# A helical minibinder against the strand face of a DUF4426 protein

A phenylalanine lay among leucine and valine side chains on the strands of the target, a DUF4426 domain-containing protein from Zetaproteobacteria. Acidic and basic residues occupied the neighbouring strands and loops. The sequence used may represent just one domain of that protein.

Target sequence: MRHFLLSIALMAVLWMPGYAGATQEYLYQRDVTVPAYQTLREFFDMPNRPGNYEVTLLSDGIGPLTFRLTRVRGEHESLIGSKRSYRVGAHDFQQRFNNPAGEDDLMVEISNSNPAATARVTMFVVELP

Starting minibinder, 63 residues: MTAREMLEHALDFLVRYLERNRGNLGNPDVREFYRSVAQRIAERFGVDKVEEPLEEIERRFFQ

Co-folded model of the target and the binder:
């Protein structure tokens, strides 16, 4: 808890409007709904520069839910990570995506194996320092 | 989207989760999920941004 007080001074500069043209870190958040027996695919056209990112997916749905992250470069796809979650009401998945050449994009896939219930999933994609 | 807006969405998810589980807040699985999400929020957005809103959430749900 004491560490909370040490960070206050850093935020004022980052929140100043009018600094158009400064490099912004990549930040994305969206809530999505995955219907029963469906797979939702979300494509991210990532910045064309070297960067490292963290993807966080959270859901209080029934599931089961399957999360997949796929690296995309042109027509080539390769799996970054995957998780199948059976934890009703408390699904989570966190995976890092490294893009050292700045040439790759990201595909997030969420499969809902529940036969009747939809699942709301909160997605974060945040660039790491 | 701004970092502040992302924080607000993350905190809103946490509040909605706790509201849905209000009758079951003594369950260790619920508490563990809450703690995990709260920790991820603090790590992502900075402790100084989350201390007050997380303390308010704790007062609201764990009193």
């Amino acid at each position: 808890m004491r560490h909370f007080l040490l960070s206050i001074a850093l935020m004022a500069v980052l929140w100043m409007p009018g600094y158009a043209g400064a490099t912004q870190e990549y930040l994305y958040q969206r809530d999505v709904t995955v219907p029963a027996y469906q797979t939702l695919r979300e494509f991210f056209d990532m910045p064309n520069r070297p960067g490292n990112y963290e993807v966080t997916l959270l859901s209080d749905g029934i599931g089961p839910l399957t999360f997949r992250l796929t690296r995309v470069r042109g027509e080539h796809e390769s799996l970054i990570g995957s998780k199948r979650s059976y934890r009703v009401g408390a699904h989570d998945f966190q995976q890092r995506f490294n893009n050292p050449a700045g040439e790759d994009d990201l595909m997030v896939e969420i499969s809902n194996s529940n036969p009747a219930a939809t699942a709301r999933v909160t997605m974060f994609v945040v660039e790491l320092p | 989207m701004t970092a502040r807006e992302m924080l607000e969405h993350a905190l809103d998810f946490l509040v909605r989760y706790l509201e849905r589980n209000r009758g079951n807040l003594g369950n260790p699985d619920v508490r563990e999920f809450y703690r995990s999400v709260a920790q991820r929020i603090a790590e992502r957005f900075g402790v100084d941004k989350v201390e007050e809103p997380l303390e308010e959430i704790e007062r609201r749900f764990f009193q």

However plausible they seem, the structures and binding effects described here were all predicted, and none was measured. A script chose the replacements, and each mutant was built from the best design so far, the incumbent, and compared with it. The starting design had no reliable modelled placement on the target.

## Binder positions 16 and 33

As a result of R16→M, predicted affinity toward the target was reduced. The replacement exchanged a positive side chain on binder helix 1 for a flexible, nonpolar one. Neither design could be placed on the target with confidence, so no contact could explain the loss. The starting design remained the incumbent.

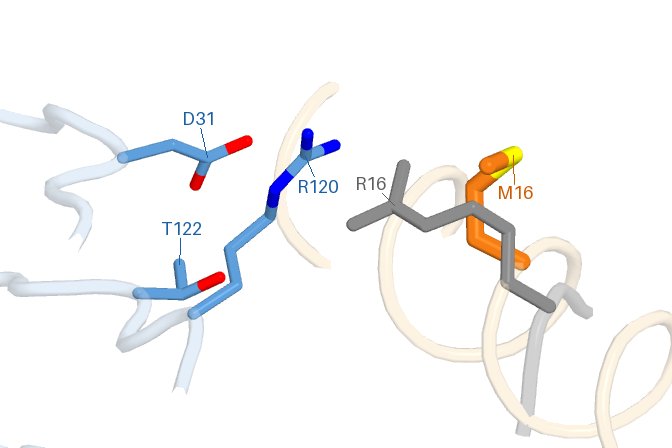
R16→M with target D31, R120 and T122, showing the old side chain in gray, the new one in orange and target residues in blue. Dashes in these pictures mark polar contacts in a single prediction; the description keeps to bonds found in a majority of the models.

The modelled interaction between the target and the F33→I mutant suffered. Isoleucine kept this position on binder helix 2 hydrophobic, but put a branched chain in place of a flat ring. The binding geometry stayed uncertain, and the replacement was dropped.

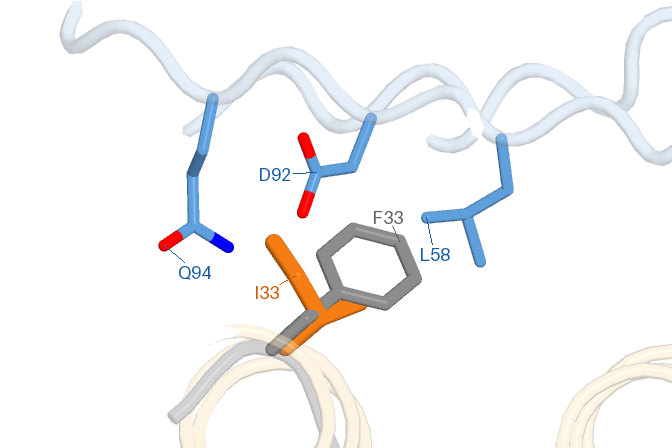
F33→I with target L58, D92 and Q94, the old binder overlaid on the new pose.

Of the incumbent and the F33→L mutant, the better predicted binder was the incumbent. Leucine generally suits a helix better than isoleucine does, yet it also fell short of phenylalanine. Again there were no trustworthy contacts to compare.

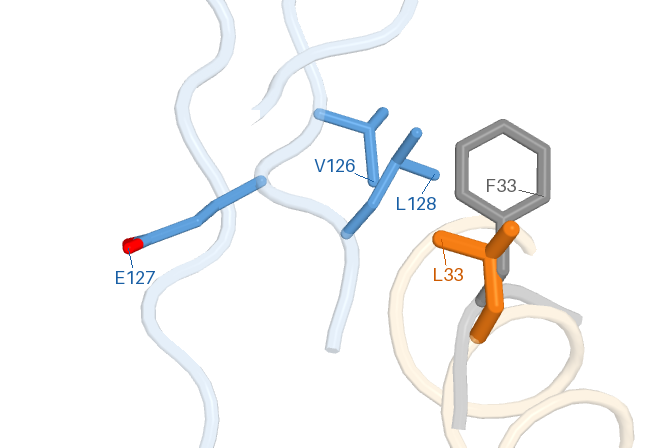
F33→L with target V126, E127 and L128, the old binder overlaid on the new pose.

For the F33→S mutant, computed affinity declined. A small polar residue had now failed alongside two aliphatic ones, which suggested a preference for the size or shape of the ring, although no dependable pose backed this up. The binder kept F33.

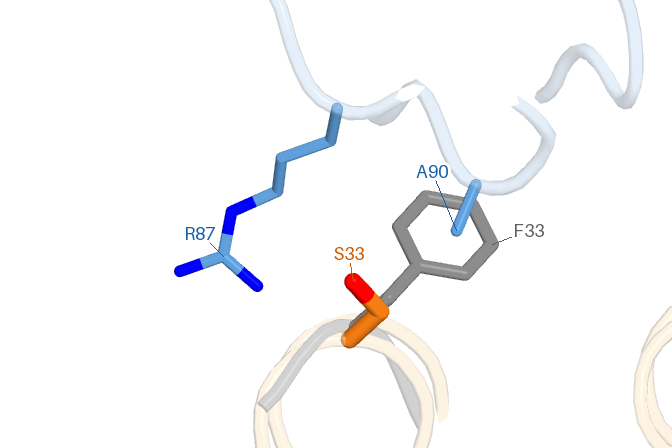
F33→S with target R87 and A90, the old binder overlaid on the new pose.

## The binder's N-terminus and the charges on helix 2

Introduced into the incumbent, M1→R + A3→R produced a gain in predicted binding. The binder now took up a well-defined position. Its R1, in the terminal loop, lay against target Q29, while its R3, on helix 1, rested on target E25 and formed a salt bridge with it. Pairing a long positive side chain with that loop carboxylate may have anchored the end of the helix, but this mutant could not separate the two replacements. Both were carried forward.

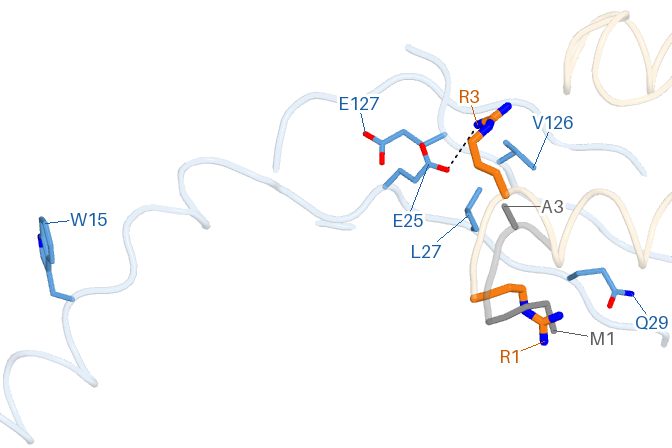
M1→R + A3→R with target residues including E25, L27 and Q29.

As a result of R3→A + E32→G, much of the predicted affinity was lost. In the incumbent, binder R3 had paired with target E25, and binder E32, on helix 2, with target R87. The mutant lacked both charges and had no settled pose. Glycine also tends to destabilize helices, so several causes were possible. The pair was discarded.

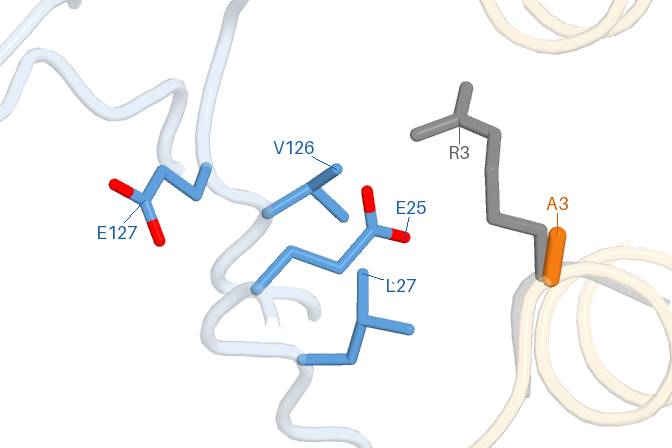
R3→A with target E25, L27, V126 and E127, the mutant overlaid on the earlier pose.

The computed interaction between the target and the R40→K mutant benefited. On binder helix 2, lysine preserved the salt bridge that arginine had made with target D92 and added packing against target Q94. Its slimmer tip probably fitted beside these two strand residues more easily than the broad guanidinium group. This mutant became the incumbent.

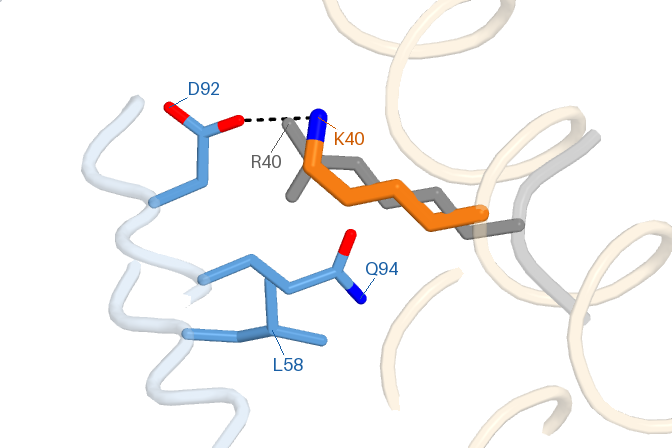
R40→K with target L58, D92 and Q94.

Between the incumbent and the F33→L + R44→K mutant, the incumbent was by far the better predicted binder. Binder F33 had covered target A90, H91 and D92. Further along helix 2, R44 had bridged to target E54 and leaned on V126 and L128, despite the nearby positive charge of target R96. The mutant could not be positioned reliably. Lysine might have lacked the reach needed at position 44, but losing the ring could equally have been responsible. Neither replacement was kept.

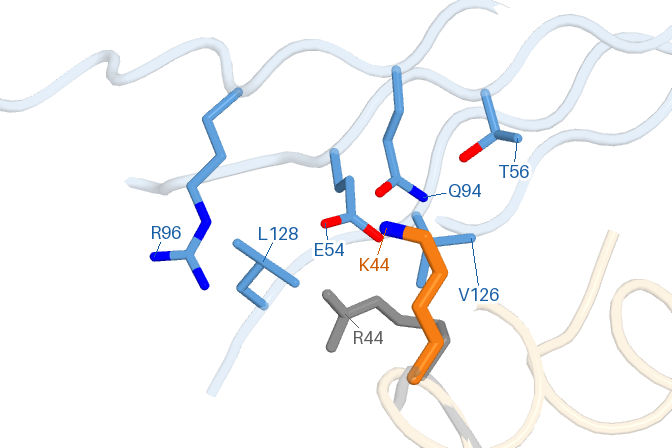
R44→K with target residues including E54, R96, V126 and L128, the mutant overlaid on the earlier pose.

## The contact face of helix 1

For the F13→Y mutant, predicted affinity declined steeply. Binder F13 had sat against target L58 and S59, whereas tyrosine kept L58 and exchanged S59 for T122. The effects spread along the helix: binder H9 lost its hydrogen bond to target Q29 and its packing against Q29 and F124, and binder R20 came close to the like charge of target R120. New contacts from binder R1 to target L27 and binder Y17 to target D60 evidently did not compensate. Making room for a single hydroxyl seemed to have disturbed the seating of the helix, and F13 stayed.

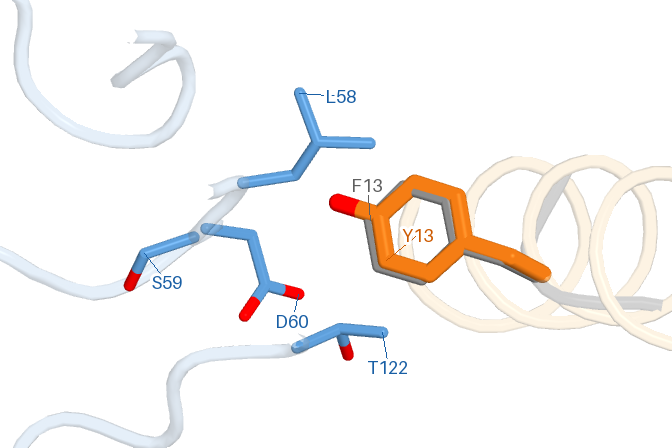
F13→Y with target L58, S59, D60 and T122, the old binder overlaid on the new pose.

Introduced into the incumbent, R20→E produced a large loss in modelled binding. Binder R20 had lain against D60 in a target loop and formed a salt bridge with it. Glutamate would have set one carboxylate opposite another, a likely reason why the mutant found no convincing placement. The arginine was retained.

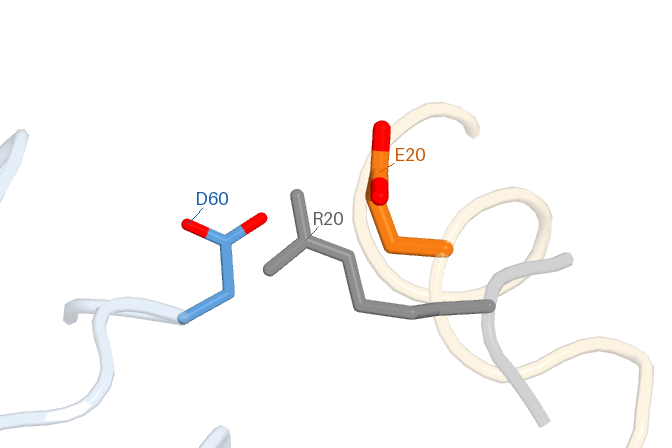
R20→E with target D60.

As a result of Y17→I, predicted affinity fell sharply. Binder Y17 had only grazed target D60, G89 and A90, yet with isoleucine the pose became uncertain. Such light contacts did not account for so large an effect. The ring may have supported the binder's own fold, or a β-branched residue may have suited the helix poorly. The incumbent stood.

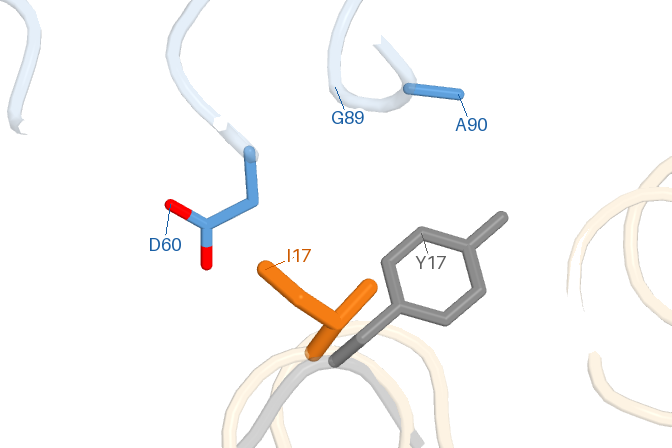
Y17→I with target D60, G89 and A90, the mutant overlaid on the earlier pose.

The modelled interaction between the target and the A10→M mutant suffered badly. The methyl group of binder A10 had rested directly on target F124, the phenylalanine on the strand face. With methionine there was no clear binding geometry. Alanine probably let the helix lie close over the ring, leaving no room for a longer side chain, even a hydrophobic one. A10 was kept.

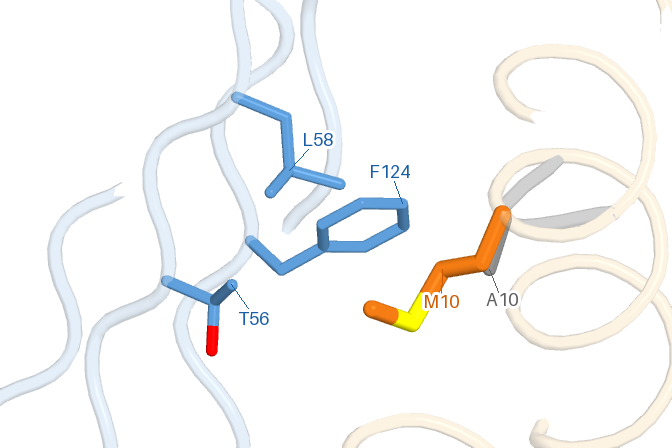
A10→M with target T56, L58 and F124, the mutant overlaid on the earlier pose.

## Salt bridges and the target segment from R87 to Q94

Of the incumbent and the K40→Y mutant, the incumbent was predicted to bind better. Tyrosine retained the contact with target Q94 and reached target T56, but gave up the salt bridge to D92. Both arginine and lysine had made that bridge, so the added packing appeared to be worth less than a positive charge here. The binder kept K40.

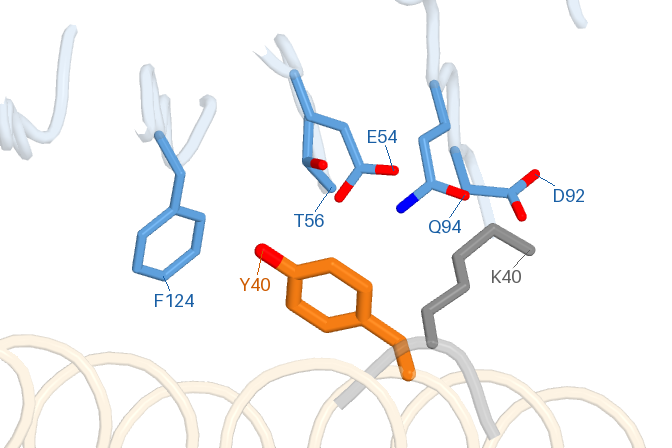
K40→Y with target E54, T56, D92, Q94 and F124.

For the R3→A mutant, computed affinity declined greatly. Binder R3 had contacted target E25 and L27 and paired with the charge of E25. Alanine merely brushed L27, and the binder shifted on the target. This mutant isolated position 3, supporting the inference that its arginine held the start of helix 1 in place. R3 remained.

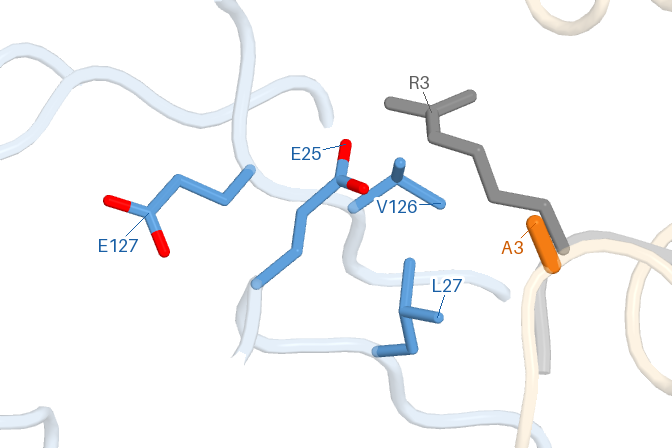
R3→A with target E25, L27, V126 and E127.

Introduced into the incumbent, E32→R produced a heavy loss in predicted binding. The salt bridge from binder E32 to target R87 gave way to two positive charges close together. Binder D29 also lost its backbone hydrogen bond to R87, and binder H9 and R44 came away from target F124 and L128, respectively. Local repulsion had apparently loosened distant parts of the interface, and the replacement was rejected.

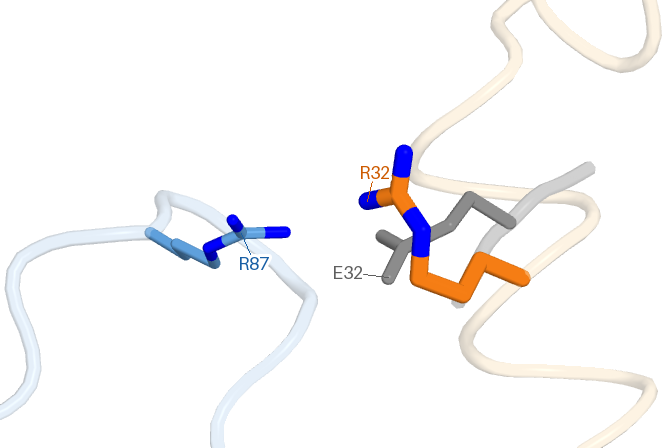
E32→R with target R87.

As a result of F33→L, now made alone in the current incumbent, predicted affinity dropped a long way. Phenylalanine had spread across target A90, H91 and D92, where a loop runs into a strand, while the leucine mutant had no dependable pose. A broad, flat ring probably matched that surface best, consistent with the earlier isoleucine, leucine and serine results. This replacement could therefore have explained the loss with F33→L + R44→K, leaving the effect of lysine at position 44 unknown. F33 was retained.

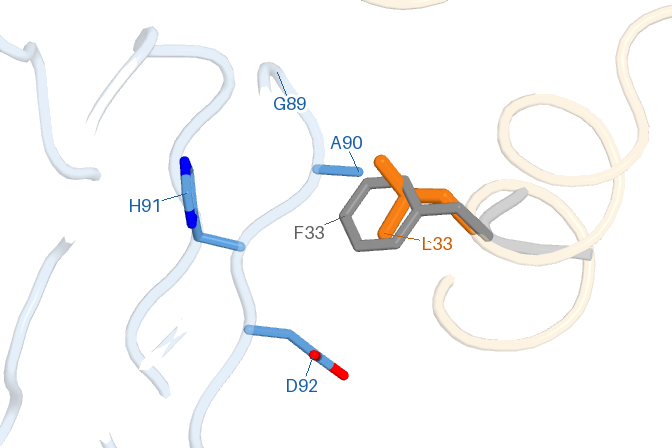
F33→L with target G89, A90, H91 and D92, the mutant overlaid on the earlier pose.

## The target strands around Q29 and L58

The predicted interaction between the target and the R1→M mutant benefited greatly. In the incumbent, binder R1 made only glancing contact with target L27, whereas the restored methionine settled against target Q29. An uncharged, flexible chain may have suited this spot, where arginine had formed no salt bridge. Together with R3→A, the result pointed to A3→R as the useful half of the earlier double replacement. This mutant became the incumbent.

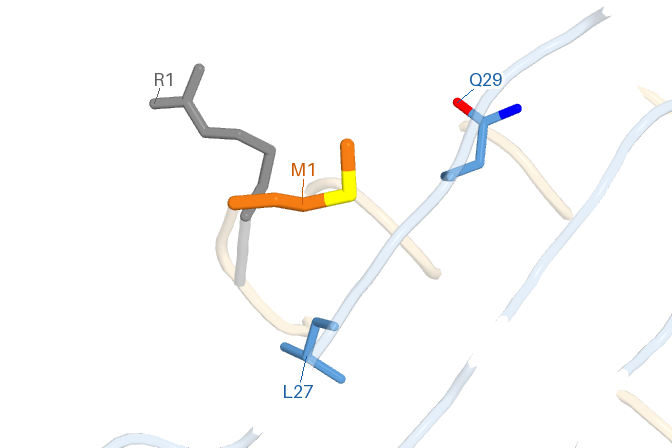
R1→M with target L27 and Q29.

Between the incumbent and the F13→N + K40→R mutant, the predictions strongly preferred the incumbent. Binder F13 had been seated on target L58 and S59, and binder K40 had engaged target D92 and Q94. The mutant could not be placed with any certainty. Asparagine removed a large nonpolar surface, and arginine had already fared worse than lysine at position 40, so both may have contributed. Neither was carried forward.

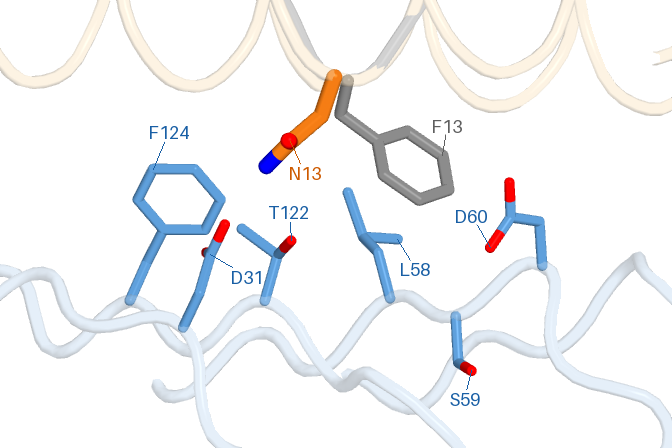
F13→N with target residues including L58, S59, T122 and F124, the mutant overlaid on the earlier pose.

For the M6→L + R20→E mutant, modelled affinity declined severely. Binder M6, on helix 1, had nestled among target L27, Y28, Q29, F124 and V126. Binder R20 had held target D60 through packing, a salt bridge and a hydrogen bond to its backbone. No reliable pose survived the changes. Because R20→E had caused a large loss alone, the cost of leucine at position 6, if any, remained open. The incumbent was unchanged.

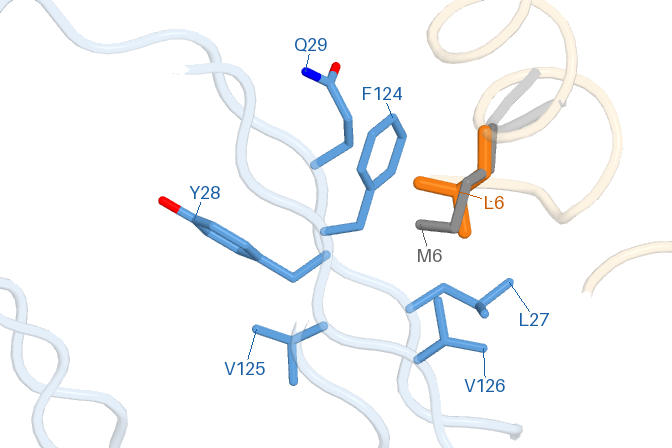
M6→L with target L27, Y28, Q29, F124, V125 and V126, the mutant overlaid on the earlier pose.

## The whole interface

The best design overall was the one produced by R1→M, which differed from the start only by A3→R + R40→K. It was predicted to bind far better than the starting design, and its interface was modelled with confidence.

Final sequence: MTRREMLEHALDFLVRYLERNRGNLGNPDVREFYRSVAQKIAERFGVDKVEEPLEEIERRFFQ

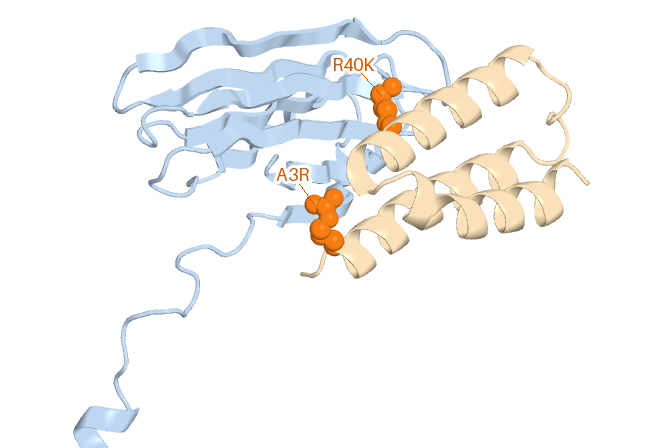
The final complex, with the target in pale blue, the binder in pale orange and the side chains that differ from the start as orange spheres.

On the target's strand face, the predictions favored closely fitted nonpolar side chains from the binder: a small A10 over target F124, and phenylalanines at position 13, against target L58 and S59, and at position 33, against target A90 to D92. Binder M6 and H9 also contacted target Q29 and F124, and binder V37 met target L58, although none of these three was varied alone.

Around that patch, the predictions favored complementary charges: binder R3 for target E25, R20 for target D60, and K40, in preference to arginine or tyrosine, for target D92. They also preferred glutamate to arginine at binder position 32, near target R87, though in the final model R87 was held by a backbone hydrogen bond from binder D29, without the E32 salt bridge. Binder R16 and R44 bridged to target D31 and E54, each despite a nearby target arginine. Methionine was preferred to arginine at binder position 1, and tyrosine to isoleucine at position 17.

The changes to avoid in the binder, according to the predictions, were reversing the charge at position 20 or 32, removing it at 3, 16 or 40, adding bulk at 10, adding a hydroxyl to the ring at 13, and giving up the ring at 33.